Engineer: How can a nanobody grip a surface where aromatic and aliphatic side chains lie among polar groups that need hydrogen-bond partners once water is displaced? The target is a DUF424 domain-containing protein from Methanosarcinaceae.

Target sequence: MYLKIYKNGGHVLVAACDKEVLGKALKHGNSVVEINEAFYGEELASEEELQKALEEATTANLFGEKTIKCAIKCGLIDPDSVIVIDCVPHAQAFRV

Starting nanobody: EVQLVESGGGLVQPGGSLRLSCAASGFDFDRSYISWVRQAPGKGLEWVATILVYMGFTDYVDSVKGRFTISRDNAKKSLYLQMNSLRAEDTAVYYCAKSLNFRFVFLSRGQGTLVTVSS

In silico complex, binder last:
Amino acid sequence: MYLKIYKNGGHVLVAACDKEVLGKALKHGNSVVEINEAFYGEELASEEELQKALEEATTANLFGEKTIKCAIKCGLIDPDSVIVIDCVPHAQAFRV
Amino acid sequence: EVQLVESGGGLVQPGGSLRLSCAASGFDFDRSYISWVRQAPGKGLEWVATILVYMGFTDYVDSVKGRFTISRDNAKKSLYLQMNSLRAEDTAVYYCAKSLNFRFVFLSRGQGTLVTVSS
Repeated sequence: MYLKIYKNGGHVLVAACDKEVLGKALKHGNSVVEINEAFYGEELASEEELQKALEEATTANLFGEKTIKCAIKCGLIDPDSVIVIDCVPHAQAFRV
Repeated sequence: EVQLVESGGGLVQPGGSLRLSCAASGFDFDRSYISWVRQAPGKGLEWVATILVYMGFTDYVDSVKGRFTISRDNAKKSLYLQMNSLRAEDTAVYYCAKSLNFRFVFLSRGQGTLVTVSS
């Protein structure tokens, strides 16, 4: 999985996606959604590294079945909040 | 009924400054990624900057870093782009748009505001 961590004023944003979806252009209505490495990162991370990052996350932005399954297992993502964009699952989480 | 209304464009000389505004309604402003994008004459859309509104995470295209600053007023549901040290290549129609992340643009955008940088 690809992983990038952003920090600002006590907030931690985790952007992550499955390896196979990075760089894809997904159709969403009349728009195109790009899973770009500038946001989701250029470095591969293990499932363990992702789980540790998600434990610290105040918000997350996730693409891909494997990545989202990991976040559901951690309790960060409600399975009912997952949407599908051009056959790729997507979820966002916010810890208040 | 997502609405985004841009304003503050105009004619300015190179090296000048302008502040663009975006009034937003019809969606959860605080938990949104909102982007500034621009379209120069005869060119495609270029991503300029994005903010994750409530948490204040920002990112900018390299060509505007240090010159442009995105900010917001959560109570007014308004977004701002402060543009300093303007150059001729910044001439474009500027749009604000609701996004899924820092780089993506939804078609939920306003009509745009024209910025012209010319001697």

Analyst: All structures and binding changes here are computed predictions, not measurements. Numbering runs sequentially along each chain, without an antibody scheme.

Engineer: Does Tyr33Thr, in CDR1, make the nanobody a better predicted binder?

Analyst: No, a worse one. The tyrosine lies against target Phe39 and hydrogen-bonds to target Asn61. Threonine is probably too short to do both, and the mutant has no reliable placement.

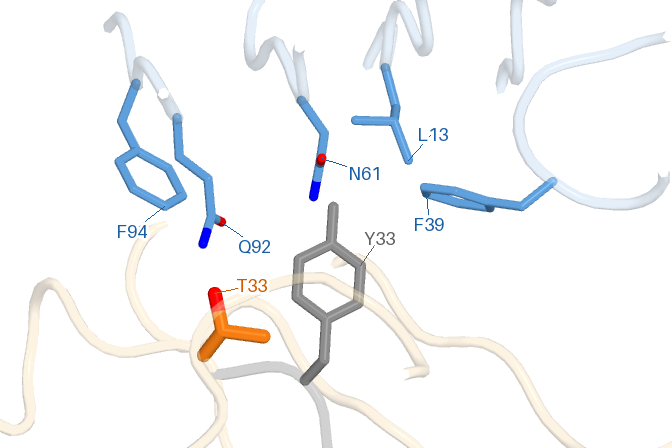
Tyr33Thr near target Phe39 and Asn61, with the old side chain gray, the new one orange and target residues blue. Only one of the repeated predictions is pictured each time, with dashes for its possible hydrogen bonds; the description keeps to bonds found in a majority of the models.

Engineer: Does Tyr33Arg weaken predicted binding?

Analyst: Yes, greatly, and the binding geometry becomes uncertain. Arginine has length, but it presumably suits target Phe39 and Asn61 less well than a neutral ring tipped with a hydroxyl.

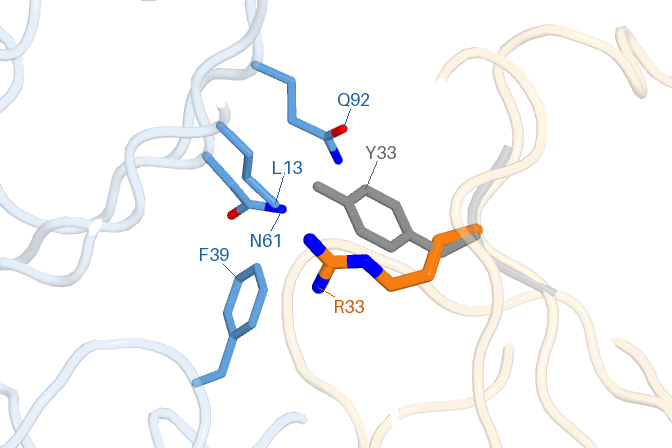
Tyr33Arg laid onto the earlier design's pose, near target Phe39 and Asn61.

Engineer: Would adopting Met55Leu, in CDR2, improve our hit?

Analyst: No, the prediction is a lateral change. Both residues touch target His11 and Thr59 and hydrogen-bond through their backbone to target Asn8. Leucine adds target Thr58, and binder Tyr33 reaches target Gln92, without evident benefit. Methionine stays.

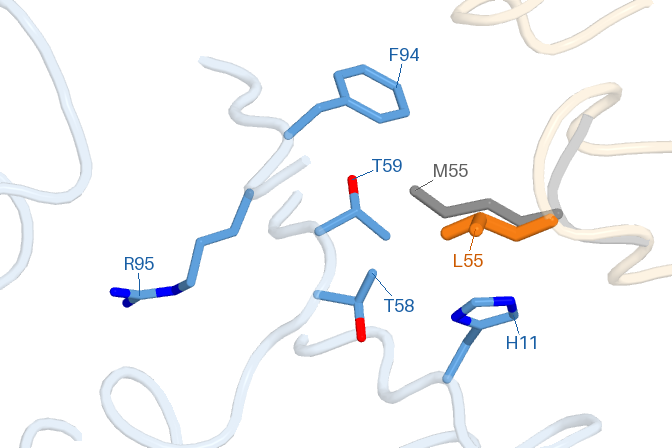
Met55Leu near target His11, Thr58 and Thr59.

Engineer: Is Leu52Trp, also in CDR2, likely to reinforce the interaction?

Analyst: No, it is predicted to undermine it. Leucine rests against target Phe94. The much larger indole may not fit there, though the mutant's structure is too uncertain to show that.

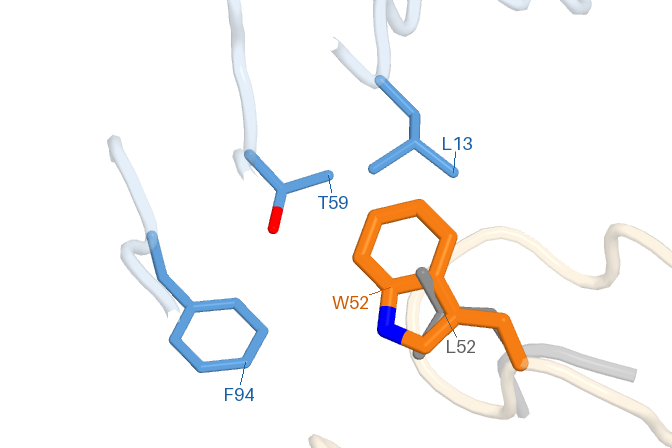
Leu52Trp near target Leu13, Thr59 and Phe94.

Engineer: Where does Tyr33Ser belong: stronger binder, weaker binder or no change?

Analyst: Weaker binder, by prediction, with no dependable pose. Serine keeps a hydroxyl, but probably cannot carry it to target Asn61 or cover target Phe39.

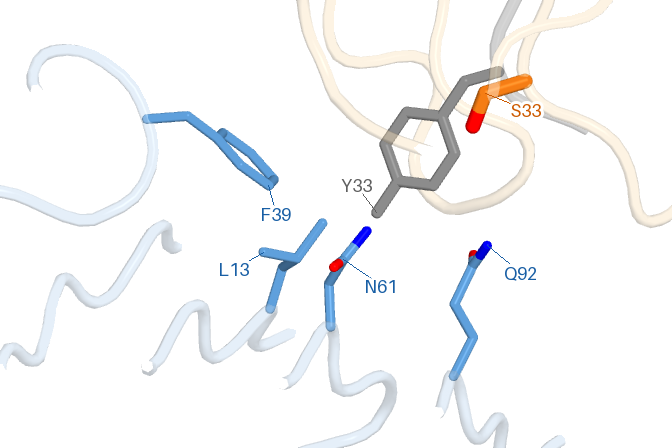
Tyr33Ser near target Phe39 and Asn61.

Engineer: With Arg31Ala in CDR1, does the modelled nanobody hold on as well as before?

Analyst: Yes, about as well. Alanine still touches target Phe94, suggesting that this contact needs little side chain in this design. The starting sequence remains the best design so far.

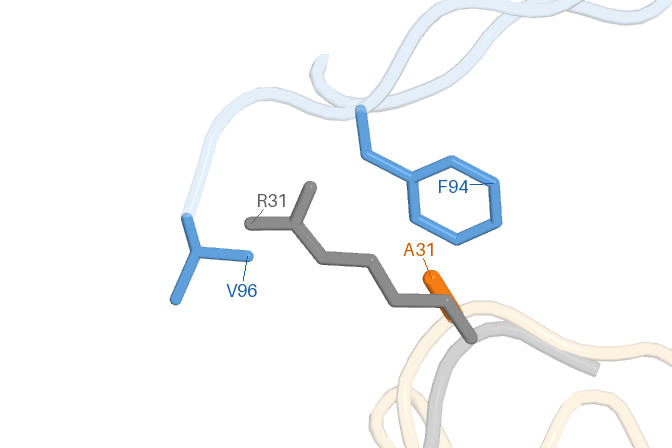
Arg31Ala near target Phe94 and Val96.

Engineer: Does Phe104Gln, in CDR3, make a better binder?

Analyst: Yes, it is predicted to. Phenylalanine only grazes target Val33, Glu34 and Asn36, whereas glutamine settles against Val33 and hydrogen-bonds to target Ser31. Binder Val105 and Leu107 also gain main-chain hydrogen bonds with target Val32 and Asn30, respectively. A flexible polar residue may let the loop lie closer along this strand. Gln104 is carried forward.

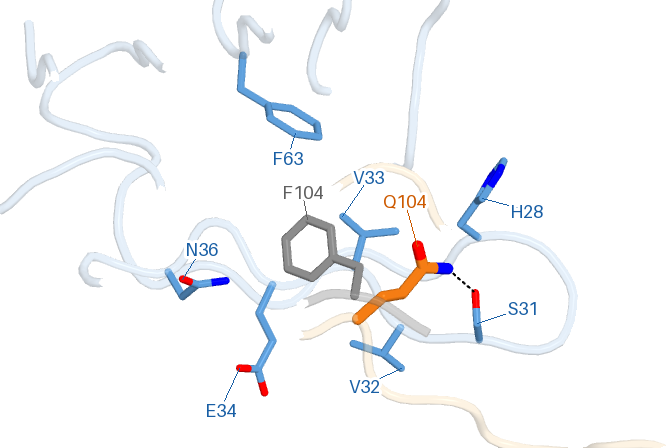
Phe104Gln near target Ser31, Val32 and Val33.

Engineer: On that background, does Tyr33His weaken predicted binding?

Analyst: Yes, sharply. Tyrosine here contacts target Phe39 and Gln92 and bonds to Asn61, while the mutant cannot be placed reliably. A smaller, more polar ring apparently cannot stand in for it.

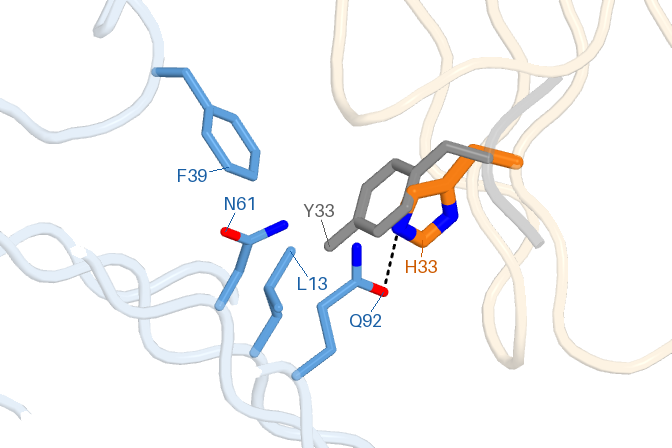
Tyr33His near target Phe39, Asn61 and Gln92.

Engineer: Would swapping the best design so far for its Phe57His mutant, in CDR2, improve our hit?

Analyst: Yes, a predicted improvement, and it is kept. Phenylalanine spreads over target Tyr6 to Asn8 and His11 to Leu13, while histidine touches only Tyr6. However, binder Tyr54 takes over target Thr58 and Thr59 from binder Met55 and hydrogen-bonds to the Thr58 backbone. The benefit may come from this rearrangement of the loop.

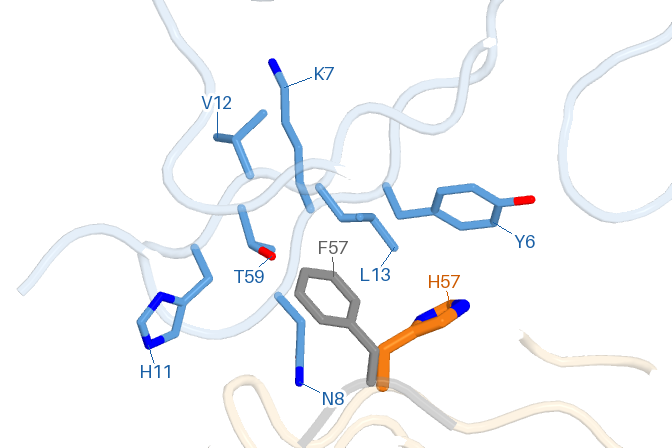
Phe57His near target Tyr6, Asn8, His11 and Leu13.

Engineer: Is the neighboring replacement Gly56Leu likely to reinforce the interaction?

Analyst: No, it is expected to leave it as is. Either residue merely brushes target Asn8, so the added side chain seems to find nothing to grip. Glycine stays.

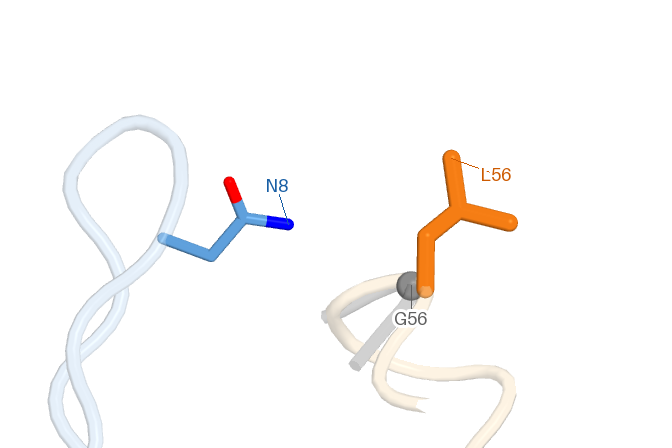
Gly56Leu near target Asn8.

Engineer: How would you sort Leu52Asp: stronger, weaker or unchanged?

Analyst: Far weaker in the prediction, without a trustworthy pose. Leucine now only skims target Leu13, Thr59 and Phe94, but those largely nonpolar surroundings probably offer a carboxylate little in return for shedding water.

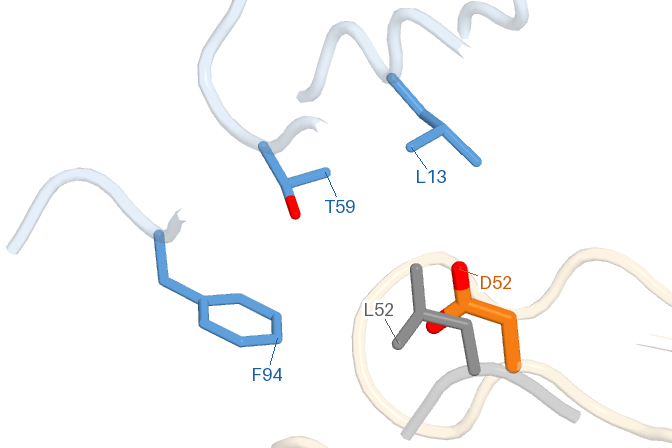
Leu52Asp near target Leu13, Thr59 and Phe94.

Engineer: Does the Leu52Phe mutant hold on as well as the best design so far?

Analyst: No, its predicted hold is much poorer. The ring makes fuller contact with target Leu13, Thr59 and Phe94, and binder Phe102 gains target Tyr6. Yet binder Tyr54 loses its packing and hydrogen bond with target Thr58, and binder Tyr33 loses target Gln92. Extra bulk seems to displace useful neighbors.

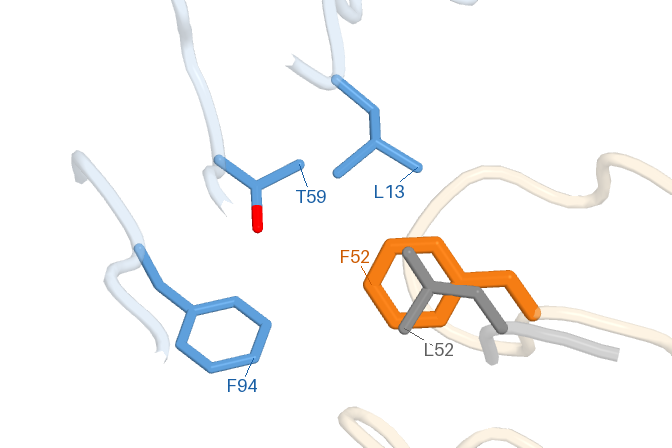
Leu52Phe near target Leu13, Thr59 and Phe94.

Engineer: Does Phe106Ser, in CDR3, make a better binder?

Analyst: Yes, a far better one, as modelled. Phenylalanine leans on target Ser31. Serine instead sits against target Val32 and hydrogen-bonds to its backbone through both main chain and hydroxyl. Binder Asn101, Phe102 and Arg103 gain contacts with target Tyr40, Asn36 and Ala38, respectively, although binder Gln104 lets go of Ser31 and binder Val105 loses its bond to Val32. A small polar residue plausibly fits the strand more closely. Ser106 joins the best design so far.

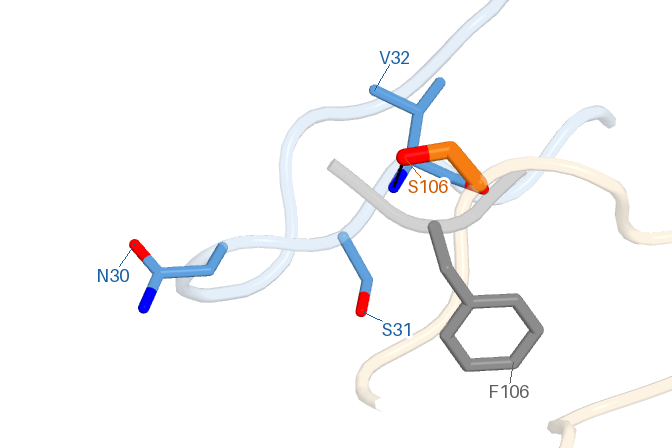
Phe106Ser near target Asn30, Ser31 and Val32.

Engineer: Does Tyr33Ser weaken predicted binding in this new setting?

Analyst: Yes, severely, and no convincing pose emerges. The contacts gained elsewhere apparently cannot replace tyrosine's hold on target Phe39 and Asn61.

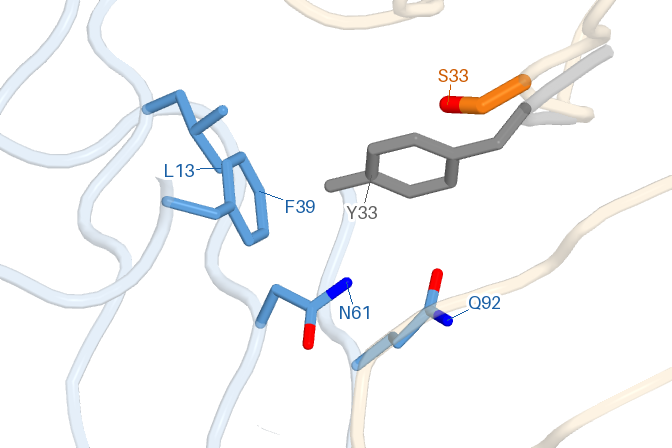
Tyr33Ser laid onto the earlier design's pose, near target Phe39 and Asn61.

Engineer: Would moving to Arg31Thr improve our hit?

Analyst: No, it is a large predicted setback. Threonine keeps the contact with target Phe94, while binder Gln104 loses a hydrogen bond to the target Val32 backbone. The local contacts do not explain the drop, and alanine's neutral result comes from a different background.

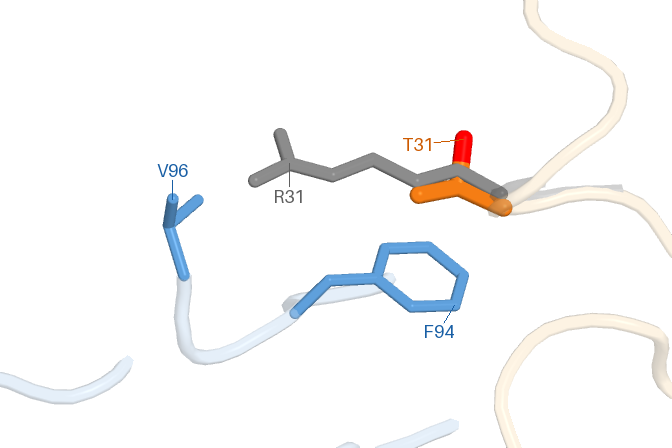
Arg31Thr near target Phe94 and Val96.

Engineer: Is Ser106Tyr likely to reinforce the interaction?

Analyst: No, it is expected to undermine it badly. Serine's bonds to target Val32 give way to a backbone bond to target Ser31. Binder Leu100 trades target His28 and Gln92 for Phe63 and His90, and binder Asn101 loses its bond to target Glu34, though binder Phe102 gains target Tyr6. As with phenylalanine, a large ring seems to prevent close pairing with the strand.

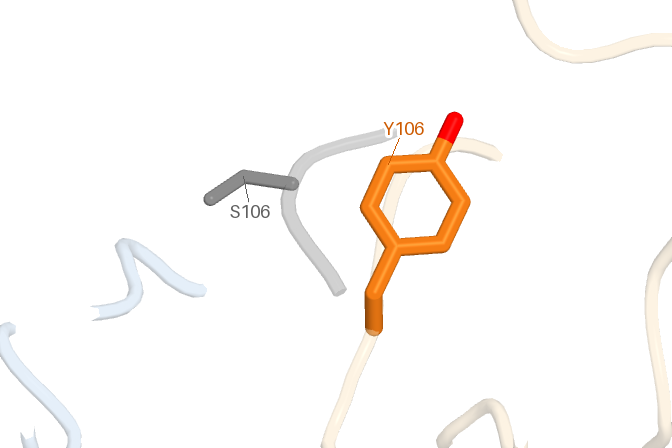
Ser106Tyr, with the old binder laid onto the new pose.

Engineer: Which bin takes Tyr54Thr, in CDR2: stronger, weaker or no change?

Analyst: Much weaker, by prediction. Tyrosine lies among target His11, Thr58, Thr59 and Phe94, with its hydroxyl bonding to the backbones of target Thr58 and Arg95. Threonine probably cannot span that distance, and the mutant's placement is unresolved.

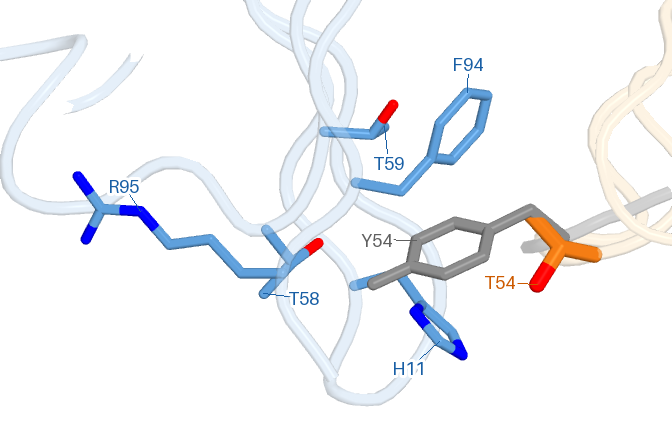
Tyr54Thr near target His11, Thr58, Phe94 and Arg95.

Engineer: Does the Tyr54Asn mutant hold on as well as the best design so far?

Analyst: No, its computed hold is far weaker. Asparagine keeps only a glancing contact with target His11, and binder Ser106 loses its side-chain bond to target Val32. Polarity without the ring's reach and surface appears insufficient.

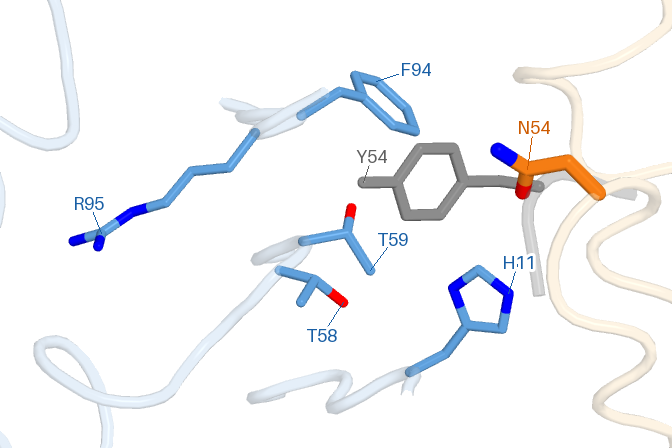
Tyr54Asn near target His11, Thr58, Phe94 and Arg95.

Engineer: Does Arg31Glu make a better binder?

Analyst: No, it is predicted to make a far worse one. Arginine rests on target Phe94, whereas the mutant has no credible pose. Charge reversal may contribute, but charge alone cannot explain this position, since uncharged alanine and threonine fare differently.

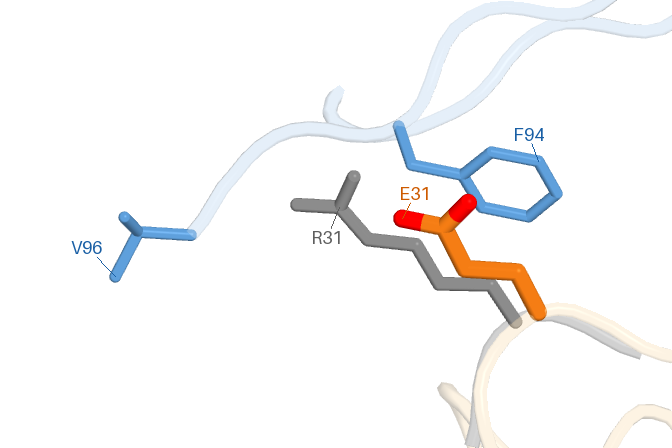
Arg31Glu near target Phe94 and Val96.

Engineer: Which design comes out best overall?

Analyst: The one carrying Phe104Gln, Phe57His and Phe106Ser. It is predicted to bind far better than the start, with a confidently modelled interface.

Its sequence: EVQLVESGGGLVQPGGSLRLSCAASGFDFDRSYISWVRQAPGKGLEWVATILVYMGHTDYVDSVKGRFTISRDNAKKSLYLQMNSLRAEDTAVYYCAKSLNFRQVSLSRGQGTLVTVSS

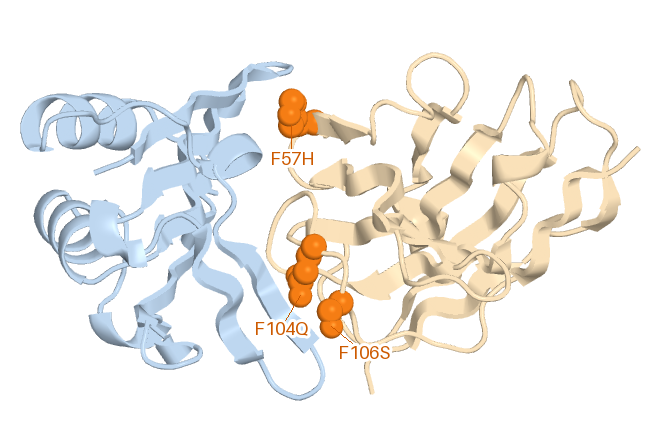
The final complex, with the target pale blue, the binder pale orange and the side chains from Phe57His, Phe104Gln and Phe106Ser as orange spheres.

Engineer: What does this target want from a binder?

Analyst: The predictions favor a CDR3 that hydrogen-bonds along the target strand from Ser31 to Glu34, with glutamine at binder position 104 and a small serine at 106 in preference to aromatic rings. Binder Leu100, Asn101 and Phe102 add packing around target Val33, Phe39 and Tyr40, although no replacement tests them.

They also favor tyrosine at binder positions 33 and 54, where a ring supplies surface and a hydroxyl reaches a polar partner. The first serves target Phe39 and Asn61, the second the patch around target Thr58, Phe94 and Arg95. Binder position 52 does best with a medium-sized nonpolar leucine, and 57 does better with histidine than phenylalanine. Positions 55 and 56 tolerate leucine without gain.

The predictions argue against replacing either tyrosine, putting bulk or negative charge at 52, or exchanging binder Arg31 for threonine or glutamate. They also favor judging a side chain by what happens to its neighbors, because more local contact can accompany a poorer interface.